# Reading an antibody interface on a POTRA domain

A phenylalanine stands in the short tail of our target, just beyond the last helix, with a second phenylalanine on one side and an arginine on the other. The target is a POTRA domain-containing protein from Peribacillus, possibly just one domain of it, and the binder is an antibody Fv.

Target: MNINLEVTLLVNETQVLQKGVFPVNNSRFKENPNKEVALVTSEWIKQLRKKSGFFYEAQIVKVSYDNNEITDIIMESMFFRS

Starting design: VH: DVQLQESGPSLVKPSQTLSLTCSVTGDSSNETAYSWIRKFPGNRLEYMGYVDINGQDDYNPSLKSRISITRDTSKNQYYLDLNSVTTEDTATYYCANNLGKYWGQGTLVTVSA VL: DIVLTQSPATLSVTPGNSVSLSCRASQSSFSARHWYQQKSHESPRLLIKYLIKRASGIPSRFRGRGRGTRFRLSINSVETEDFGMYFCQQLSNDNVTFGGGTKLEIK

This is the structural model for those sequences.
Amino acid sequence: MNINLEVTLLVNETQVLQKGVFPVNNSRFKENPNKEVALVTSEWIKQLRKKSGFFYEAQIVKVSYDNNEITDIIMESMFFRS
Amino acid sequence: DVQLQESGPSLVKPSQTLSLTCSVTGDSSNETAYSWIRKFPGNRLEYMGYVDINGQDDYNPSLKSRISITRDTSKNQYYLDLNSVTTEDTATYYCANNLGKYWGQGTLVTVSA
Amino acid sequence: DIVLTQSPATLSVTPGNSVSLSCRASQSSFSARHWYQQKSHESPRLLIKYLIKRASGIPSRFRGRGRGTRFRLSINSVETEDFGMYFCQQLSNDNVTFGGGTKLEIK
């Protein structure tokens, strides 16, 4: 199944929304949705950093999946995945 | 709520291994990971590294050759080992959750001959 | 490493006045930015997370802002319990650093 991820960034005092639709592993999502979403989000943030010629100066403000704010959950998990 | 407590020796000799324990009460979440941070004389803070719920770790590159952070999930304890210490490792050592919402009281470790 | 430079090193203020603390990153980053307070004989306390969001239980007189490599903590109408050290932090995937601190003291 797919989830809708949204990351709100602050770039030169302007909030910029990044959106993406990502597949999740159905078994892992049912077992622990926060863990699976954190994994998918962490990989996406890595991709955004690689393509960051435009976003090399950006500050993470908010992360949501399917309209649920998960910023704290993701930030706990992101450092675990580096 | 969540409470963290550092414990270990307050005095370590140069070249020895500094070993500290962080005991966590009130938190049973499998989604939480814990970090070690130290504060040097003169109020400079340094992030040392973390360990996650799966036992995976990541370290400050400046310490990577001599640091180990581990977890015992059955005891809800987190461990810092810092090898080959010098007097420059004298600091107050804190454990904290990765969000930085909960911190231990800190423990002063002095490295002296 | 990304070096965070805090200024001023010491800020003297009379209670009731407002202040602004500055933190500058040595380079651009895709990161999160936080502020901590540390009073004498206490552990650090998270004040502002993700650049602008107050942590739970933090009074509305604390506000975070940022632009480019520079970010700031404002304290409107400083109260006597606000005196102490303030540290900025930045978190990128493999690089977590703190600023050198600003001491907020009574004038």
């Amino acid at each position: 199944m797919n989830i809708n991820l949204e990351v709100t960034l602050l770039v030169n005092e302007t909030q910029v929304l990044q959106k993406g639709v990502f597949p999740v592993n159905n078994s892992r999502f049912k077992e622990n949705p926060n863990k699976e979403v954190a994994l998918v989000t962490s990989e996406w943030i890595k991709q955004l950093r690689k393509k960051s010629g435009f976003f090399y100066e950006a500050q993470i403000v908010k992360v949501s999946y399917d309209n649920n704010e998960i910023t704290d959950i993701i930030m706990e998990s992101m450092f675990f995945r580096s | 709520d969540v409470q963290l407590q550092e414990s270990g020796p307050s005095l370590v000799k140069p070249s020895q291994t500094l070993s500290l324990t962080c005991s966590v009460t009130g938190d049973s979440s499998n989604e939480t990971a814990y970090s070690w941070i130290r504060k040097f004389p003169g109020n400079r803070l340094e992030y040392m590294g973390y360990v996650d719920i799966n036992g995976q770790d990541d370290y400050n590159p400046s310490l990577k050759s001599r640091i180990s952070i581990t977890r015992d999930t059955s005891k809800n304890q987190y461990y810092l080992d810092l090898n080959s210490v010098t007097t420059e490792d004298t600091a107050t050592y804190y454990c904290a959750n990765n969000l930085g919402k909960y911190w231990g009281q800190g423990t002063l470790v002095t490295v002296s001959a | 490493d990304i070096v965070l430079t805090q200024s001023p090193a010491t800020l003297s203020v009379t209670p009731g006045n407002s202040v602004s603390l500055s933190c500058r990153a040595s380079q651009s980053s895709f990161s999160a930015r936080h502020w901590y307070q540390q009073k004498s004989h206490e552990s650090p306390r998270l004040l502002i997370k993700y650049l602008i969001k107050r942590a739970s239980g933090i009074p509305s007189r604390f506000r975070g802002r940022g632009r480019g490599t520079r970010f700031r903590l404002s304290i409107n109408s400083v109260e006597t319990e606000d005196f102490g050290m303030y540290f900025c932090q930045q978190l990128s995937n493999d690089n977590v650093t703190f600023g050198g601190g600003t001491k907020l003291e009574i004038k």

Every structure and binding change here is a computational prediction, not a measurement. Binder residues carry VH or VL and are numbered sequentially along each chain; unprefixed residues belong to the target. Each step is compared with the baseline, the best design so far.

## The hydrophobic patch around Ile45

Q: What consequence does VH Asn98Val + VL Phe30Ile have for binding?

A: Predicted binding becomes stronger, and this variant becomes the baseline. In CDR-L1, VL Ile30 keeps the old ring's contacts with Ile45, Leu48, Arg49 and Ile60, giving up Leu9 and Ala58. In CDR-H3, VH Val98 lies against Glu76 and Phe80 as the asparagine did, while VH Thr32 gains a hydrogen bond to Glu76. Branched nonpolar side chains may suit both spots, but we cannot divide the credit.

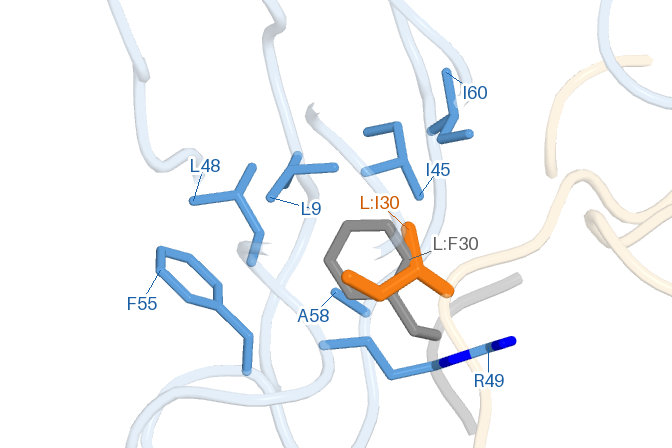
VL Phe30Ile among Ile45, Leu48, Arg49 and Ile60, with the old side chain gray, the new one orange and target residues blue. The close-ups each come from a single predicted structure, whose polar contacts are dashed; the text follows the consensus of the predictions, so the two can differ.

Q: Does VL Ile30Val + VL Leu91Asp hurt or help?

A: It hurts predicted binding badly, and the baseline stands. The variant cannot be placed reliably, so its contacts are unknown. VL Leu91, in CDR-L3, rests on Phe79, and a carboxylate beside that ring would plausibly be costly.

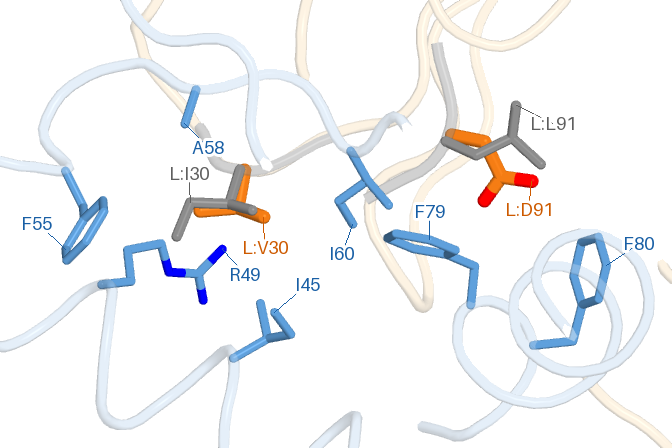
VL Ile30Val + VL Leu91Asp laid onto the baseline's pose, near Ile45, Arg49, Phe79 and Phe80.

Q: Which binds more strongly, VH Tyr50Arg + VL Ile30Val or the baseline?

A: The baseline is predicted to, so we keep it. VL Val30 no longer reaches Ile45 or Leu48. In CDR-H2, VH Arg50 still touches Phe80 but shifts its hydrogen bond from that residue's backbone to Phe79's. VH Asp58 gains a salt bridge to Arg81, while CDR-L1 loses polar links to Glu57. Valine may underfill the patch, though this milder loss suggests that the aspartate added to the previous step's damage.

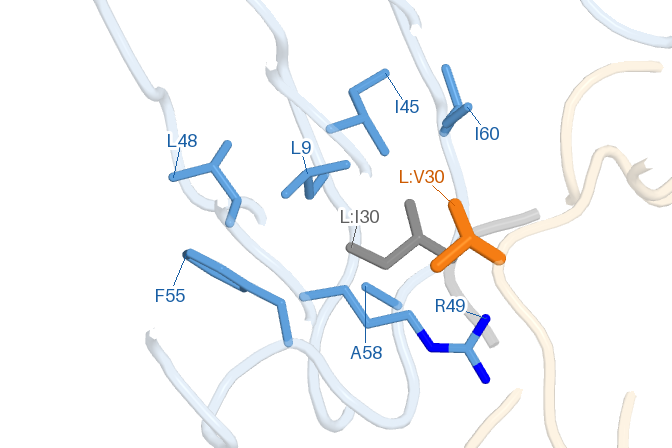
VL Ile30Val beside Ile45, Leu48, Arg49 and Ile60.

## The last helix and the tail

Q: Were the binder to carry VL Ser28Asp + VL Ser29Phe + VL Tyr50Phe + VL Ser92Thr, how would it fare?

A: Far worse, by prediction, with no dependable bound structure, so nothing carries forward. In the baseline, VL Ser28 and VL Ser29 contact Glu57, VL Ser92 meets Phe79, and VL Tyr50 in CDR-L2 hydrogen-bonds to Asp72. Putting an acid beside Glu57 and removing the tyrosine hydroxyl are both plausible causes.

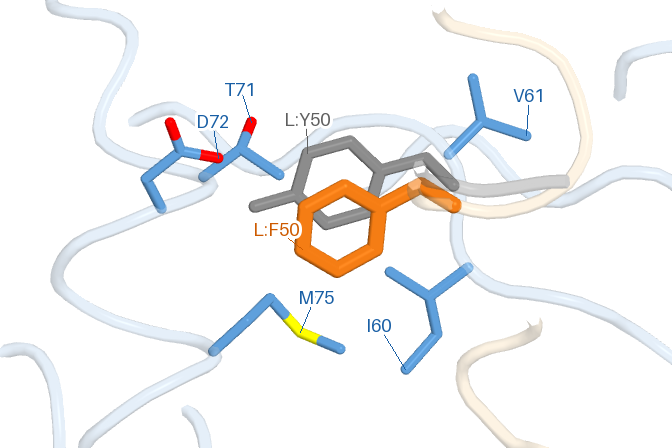
VL Tyr50Phe beside Thr71, Asp72 and Met75.

Q: Is VH Ala33Leu a gain or a loss, in your view?

A: A large predicted gain, and our new baseline. The alanine, in CDR-H1, touches Glu76 and bonds to it through its backbone; leucine stretches from Glu76 to the terminal Ser82. CDR-H2 also engages the tail: VH Ile53 meets Ser82, VH Asp57 bonds to Arg81 through its backbone, and VH Asp58 forms a salt bridge with Arg81. Hydrogen bonds to Glu76 and Phe80 are lost. This mutation acts alone and earns the credit, probably because its longer side chain fills space between helix and tail.

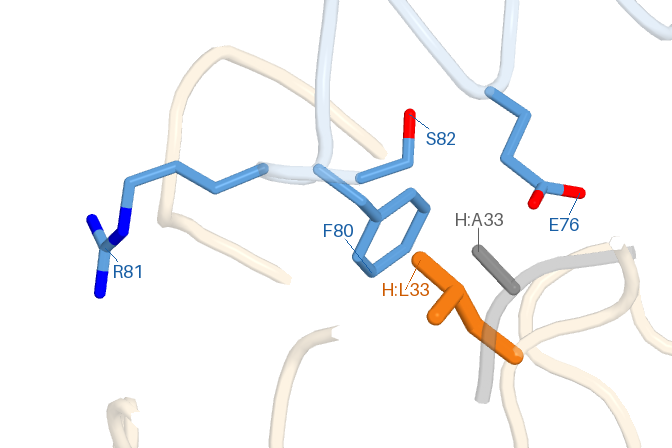
VH Ala33Leu with Glu76, Phe80, Arg81 and Ser82.

Q: Does VH Leu99Ile + VL Ser92Gln improve binding, or is it a liability?

A: It is a serious predicted liability, and we drop it. VH Ile99 keeps Asp72 and Glu76 and adds Met75, while VL Gln92, like the serine, only grazes the target. Elsewhere, VH Leu33, VH Tyr50 and VH Asp52 lose contacts with Arg81 or Ser82, so a loosened tail may be responsible.

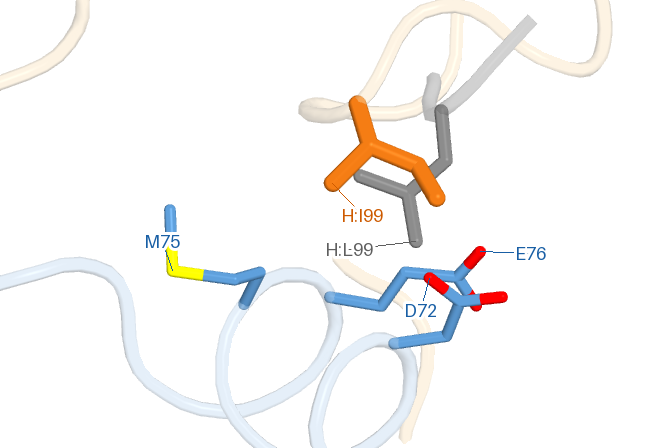
VH Leu99Ile against Asp72, Met75 and Glu76.

Q: What does VH Tyr50Phe + VH Asp58Glu + VL Tyr50Phe + VL Leu91Phe do to binding?

A: Modelled binding becomes much weaker, and the baseline holds. VH Phe50 loses the hydrogen bond to Arg81's backbone, VL Phe50 loses the one to Asp72, and VH Glu58 abandons the Arg81 salt bridge. VL Phe91 covers Phe79 as well as Phe80, but that extra nonpolar contact apparently cannot repay the losses.

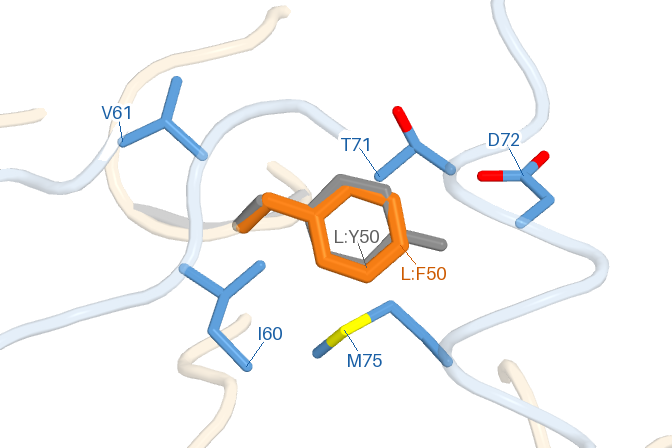
VL Tyr50Phe with Val61, Thr71, Asp72 and Met75.

Q: Would you say VH Ile53Arg hurts or helps?

A: Neither, as computed, so the isoleucine stays. Both side chains lean on Ser82, which suggests a tolerant position at the rim.

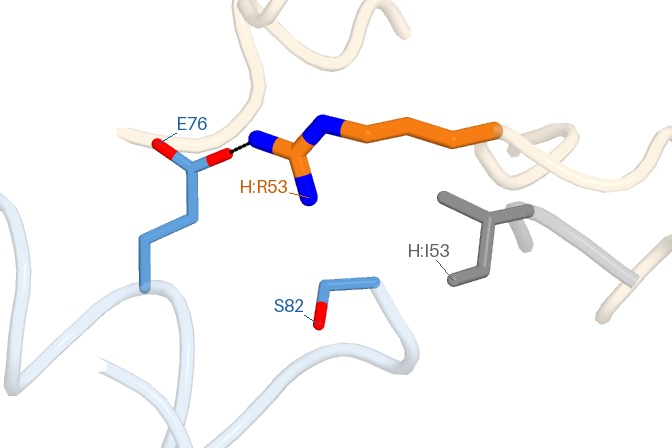
VH Ile53Arg near Glu76 and Ser82.

Q: How does VH Glu31His + VL Asn93Phe rank against the baseline?

A: The baseline is predicted to bind far more strongly, and it remains. VH His31 merely brushes Glu76, as the glutamate did. VL Phe93 turns a glancing contact with Met78 and Phe79 into a close one, but the VH Asp58 salt bridge to Arg81 disappears, along with contacts to Ser82 and Gln59. The ring may win its place by disturbing the wider fit.

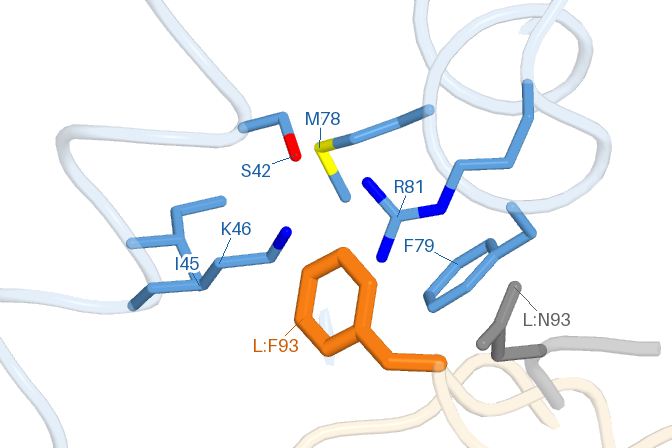
VL Asn93Phe near Lys46, Met78 and Phe79.

Q: How would a binder carrying VL Ser29Tyr + VL Ala32Leu fare?

A: It is expected to bind worse, so we set it aside. VL Tyr29 preserves the backbone bond to Gln59, and VL Leu32 adds Met75 to the alanine's contact with Phe79. Yet VL Arg33 leaves Gln59 and CDR-H2 loses some hold on the tail, perhaps because the added bulk shifts the binder.

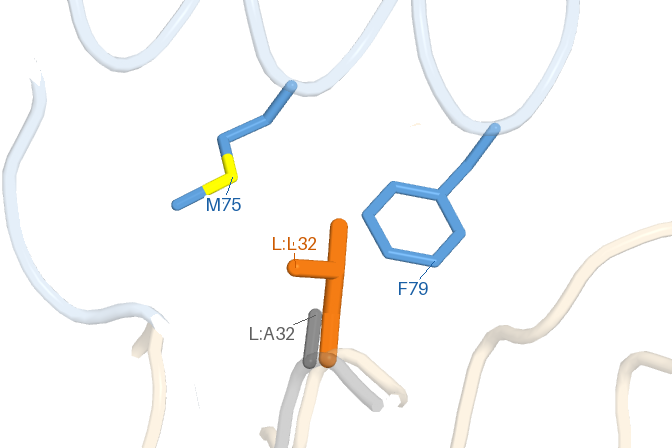
VL Ala32Leu beside Met75 and Phe79.

## From the Val61 strand across to Arg81

Q: Would you call VH Leu99Met + VL Lys53Arg a gain or a loss?

A: A predicted gain, and both mutations join the baseline. VL Arg53 keeps the lysine's salt bridge to Glu69, lies along Val61 and Lys62, and hydrogen-bonds to Val61's backbone. VH Met99 stays on Glu76 and trades Asp72 for Met75, while some other VH contacts with the helix and tail lapse. Arginine's broad guanidinium group can serve several partners at once, an attractive explanation, though neither mutation is tested alone.

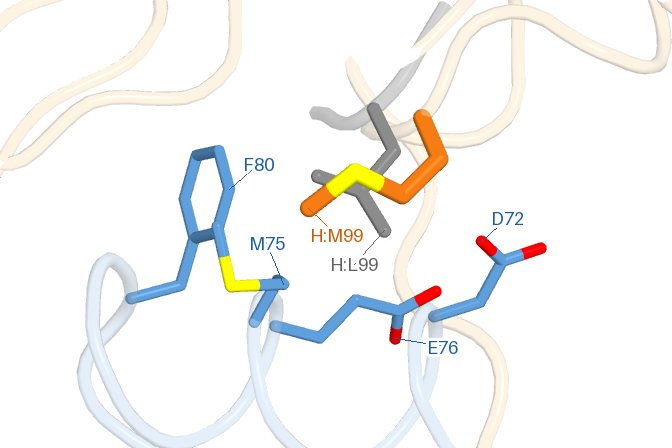
VH Leu99Met with Asp72, Met75, Glu76 and Phe80.

Q: Is VH Tyr50Phe + VH Asn54Gly an improvement or a liability?

A: Neither; it is predicted to be neutral and is not adopted. VH Phe50 lets go of Arg81 but stays against Phe80, and VH Gly54 gives up only a faint touch on Ser82. This hydroxyl seems dispensable, so the earlier loss on replacing both tyrosines probably owes more to that step's other mutations.

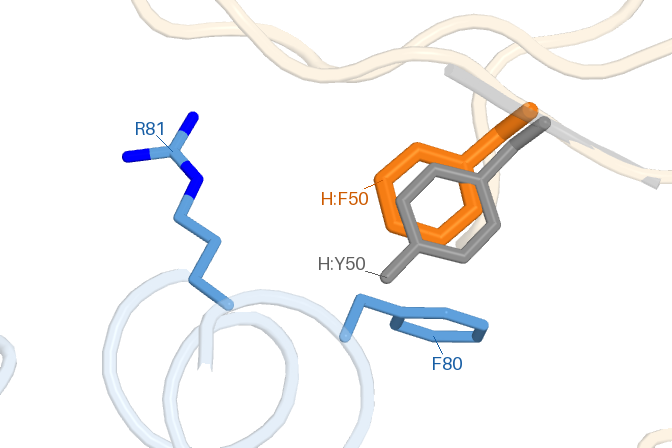
VH Tyr50Phe beside Phe80 and Arg81.

Q: What follows from VH Asn30Thr + VH Asp52Asn + VH Ile53Arg + VL Leu51Ile?

A: Computed binding becomes stronger, and all four enter the baseline. VH Asn52 bonds to the backbone of Arg81, where the aspartate bonded to that of Ser82. VL Ile51 keeps Leu10 and Gln59, VH Thr30 and VH Arg53 make no lasting contact, and VH Leu33 regains Glu76. The contacts explain little, although less negative charge near the target's terminal carboxylate could help.

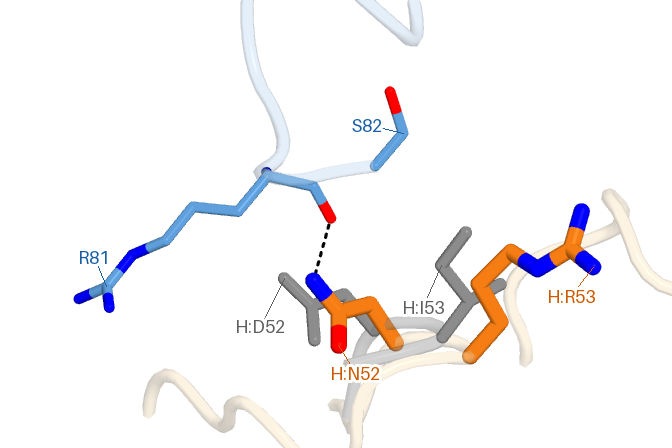
VH Asp52Asn + VH Ile53Arg near Arg81 and Ser82.

## Around Glu76, Gln59 and Asp72

Q: Does VH Thr32Asn + VH Leu33Lys + VH Asp58Gln + VL Asp94Ile hurt or help?

A: Neither, in the model, and the baseline is unchanged. VH Lys33 forms a salt bridge with Glu76 while its long chain still reaches Phe80, but VL Ile94 loses a backbone hydrogen bond to Phe79. These effects may cancel. VH Asn32 remains marginal, and VH Asp58 has by now no stable contact to lose.

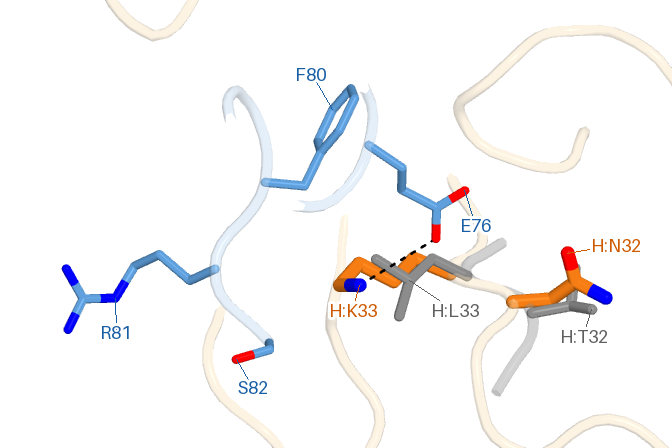
VH Thr32Asn + VH Leu33Lys with Glu76, Phe80 and Ser82.

Q: Rank VL Ser29Gly + VL Ser31Ala against the baseline: which binds more strongly?

A: Neither; predicted binding looks equivalent, and the serines stay. Both positions bond to Gln59 through their backbones before and after, which is probably why the hydroxyls can go.

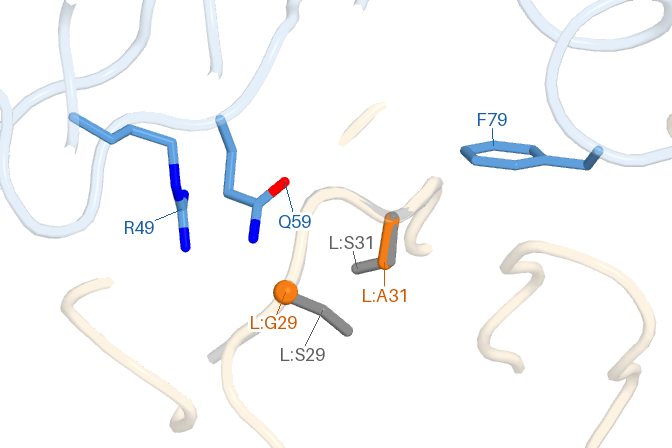
VL Ser29Gly + VL Ser31Ala near Arg49, Gln59 and Phe79.

Q: With VH Leu33Ala + VH Asn52Tyr + VL Ala32Ile + VL Tyr50Arg, how would the binder fare?

A: Much worse, by prediction, so we keep the baseline. VH Tyr52 spreads over the tail, VL Ile32 presses on Met75 and Phe79, and VL Arg50 turns the Asp72 hydrogen bond into a salt bridge. However, VH Ala33 loses Phe80 and scarcely reaches Glu76, and bonds to the backbones of Val61 and Phe79 vanish from VL Arg53 and VL Asp94. Undoing the leucine is a natural suspect, though crowding may contribute.

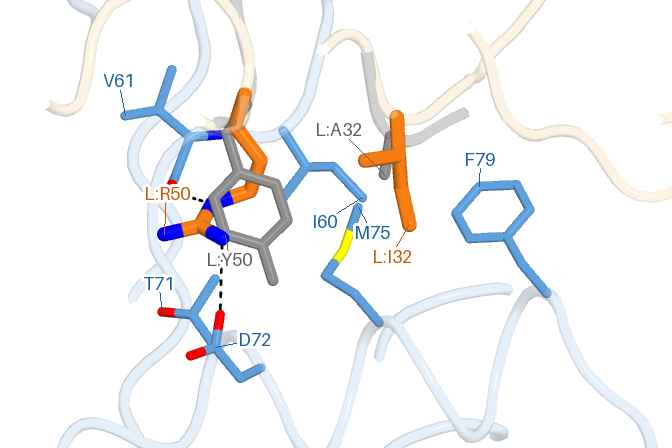
VL Ala32Ile + VL Tyr50Arg with Val61, Asp72, Met75 and Phe79.

## The whole interface

The best design, predicted to bind far better than the start, carries VH Asn30Thr + VH Ala33Leu + VH Asp52Asn + VH Ile53Arg + VH Asn98Val + VH Leu99Met + VL Phe30Ile + VL Leu51Ile + VL Lys53Arg.

Final design: VH: DVQLQESGPSLVKPSQTLSLTCSVTGDSSTETLYSWIRKFPGNRLEYMGYVNRNGQDDYNPSLKSRISITRDTSKNQYYLDLNSVTTEDTATYYCANVMGKYWGQGTLVTVSA VL: DIVLTQSPATLSVTPGNSVSLSCRASQSSISARHWYQQKSHESPRLLIKYIIRRASGIPSRFRGRGRGTRFRLSINSVETEDFGMYFCQQLSNDNVTFGGGTKLEIK

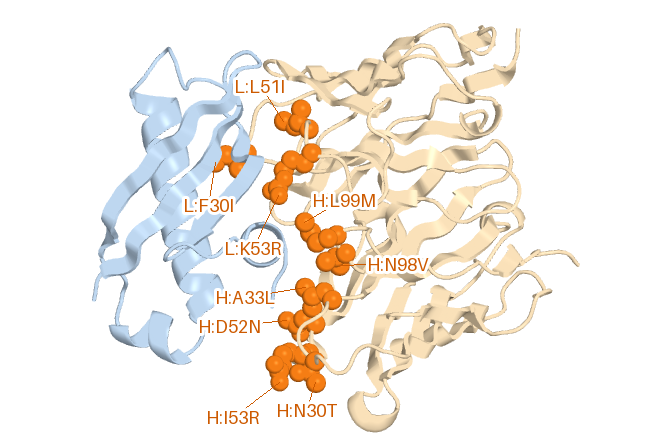
The final complex, with the target pale blue, the binder pale orange and side chains that differ from the start as orange spheres.

What, then, does this target want? Along its last helix and tail, the predictions favor nonpolar cover for Phe80 and the side of Glu76. The clearest evidence is for a long side chain at VH position 33, where leucine beats alanine and lysine appears tolerable. VH Val98, VH Met99, VL Leu91 and an aromatic ring at VH position 50 complete that surface, while VH Asn52 holds the tail's backbone.

Across the rest of the site, the predictions favor designs with VL Ile30 against Ile45, VL Tyr50 offering its hydroxyl to Asp72, and VL Arg53 spanning Val61 and Glu69. Small residues suffice at VL positions 29 and 31.

They disfavor variants that shorten VL Ile30, put an acid at VL position 91, replace VL Tyr50, or add bulk at VL positions 32, 92 or 93, although each warning rests on combined mutations. Above all, they caution against a new local contact that comes at the expense of the wider fit.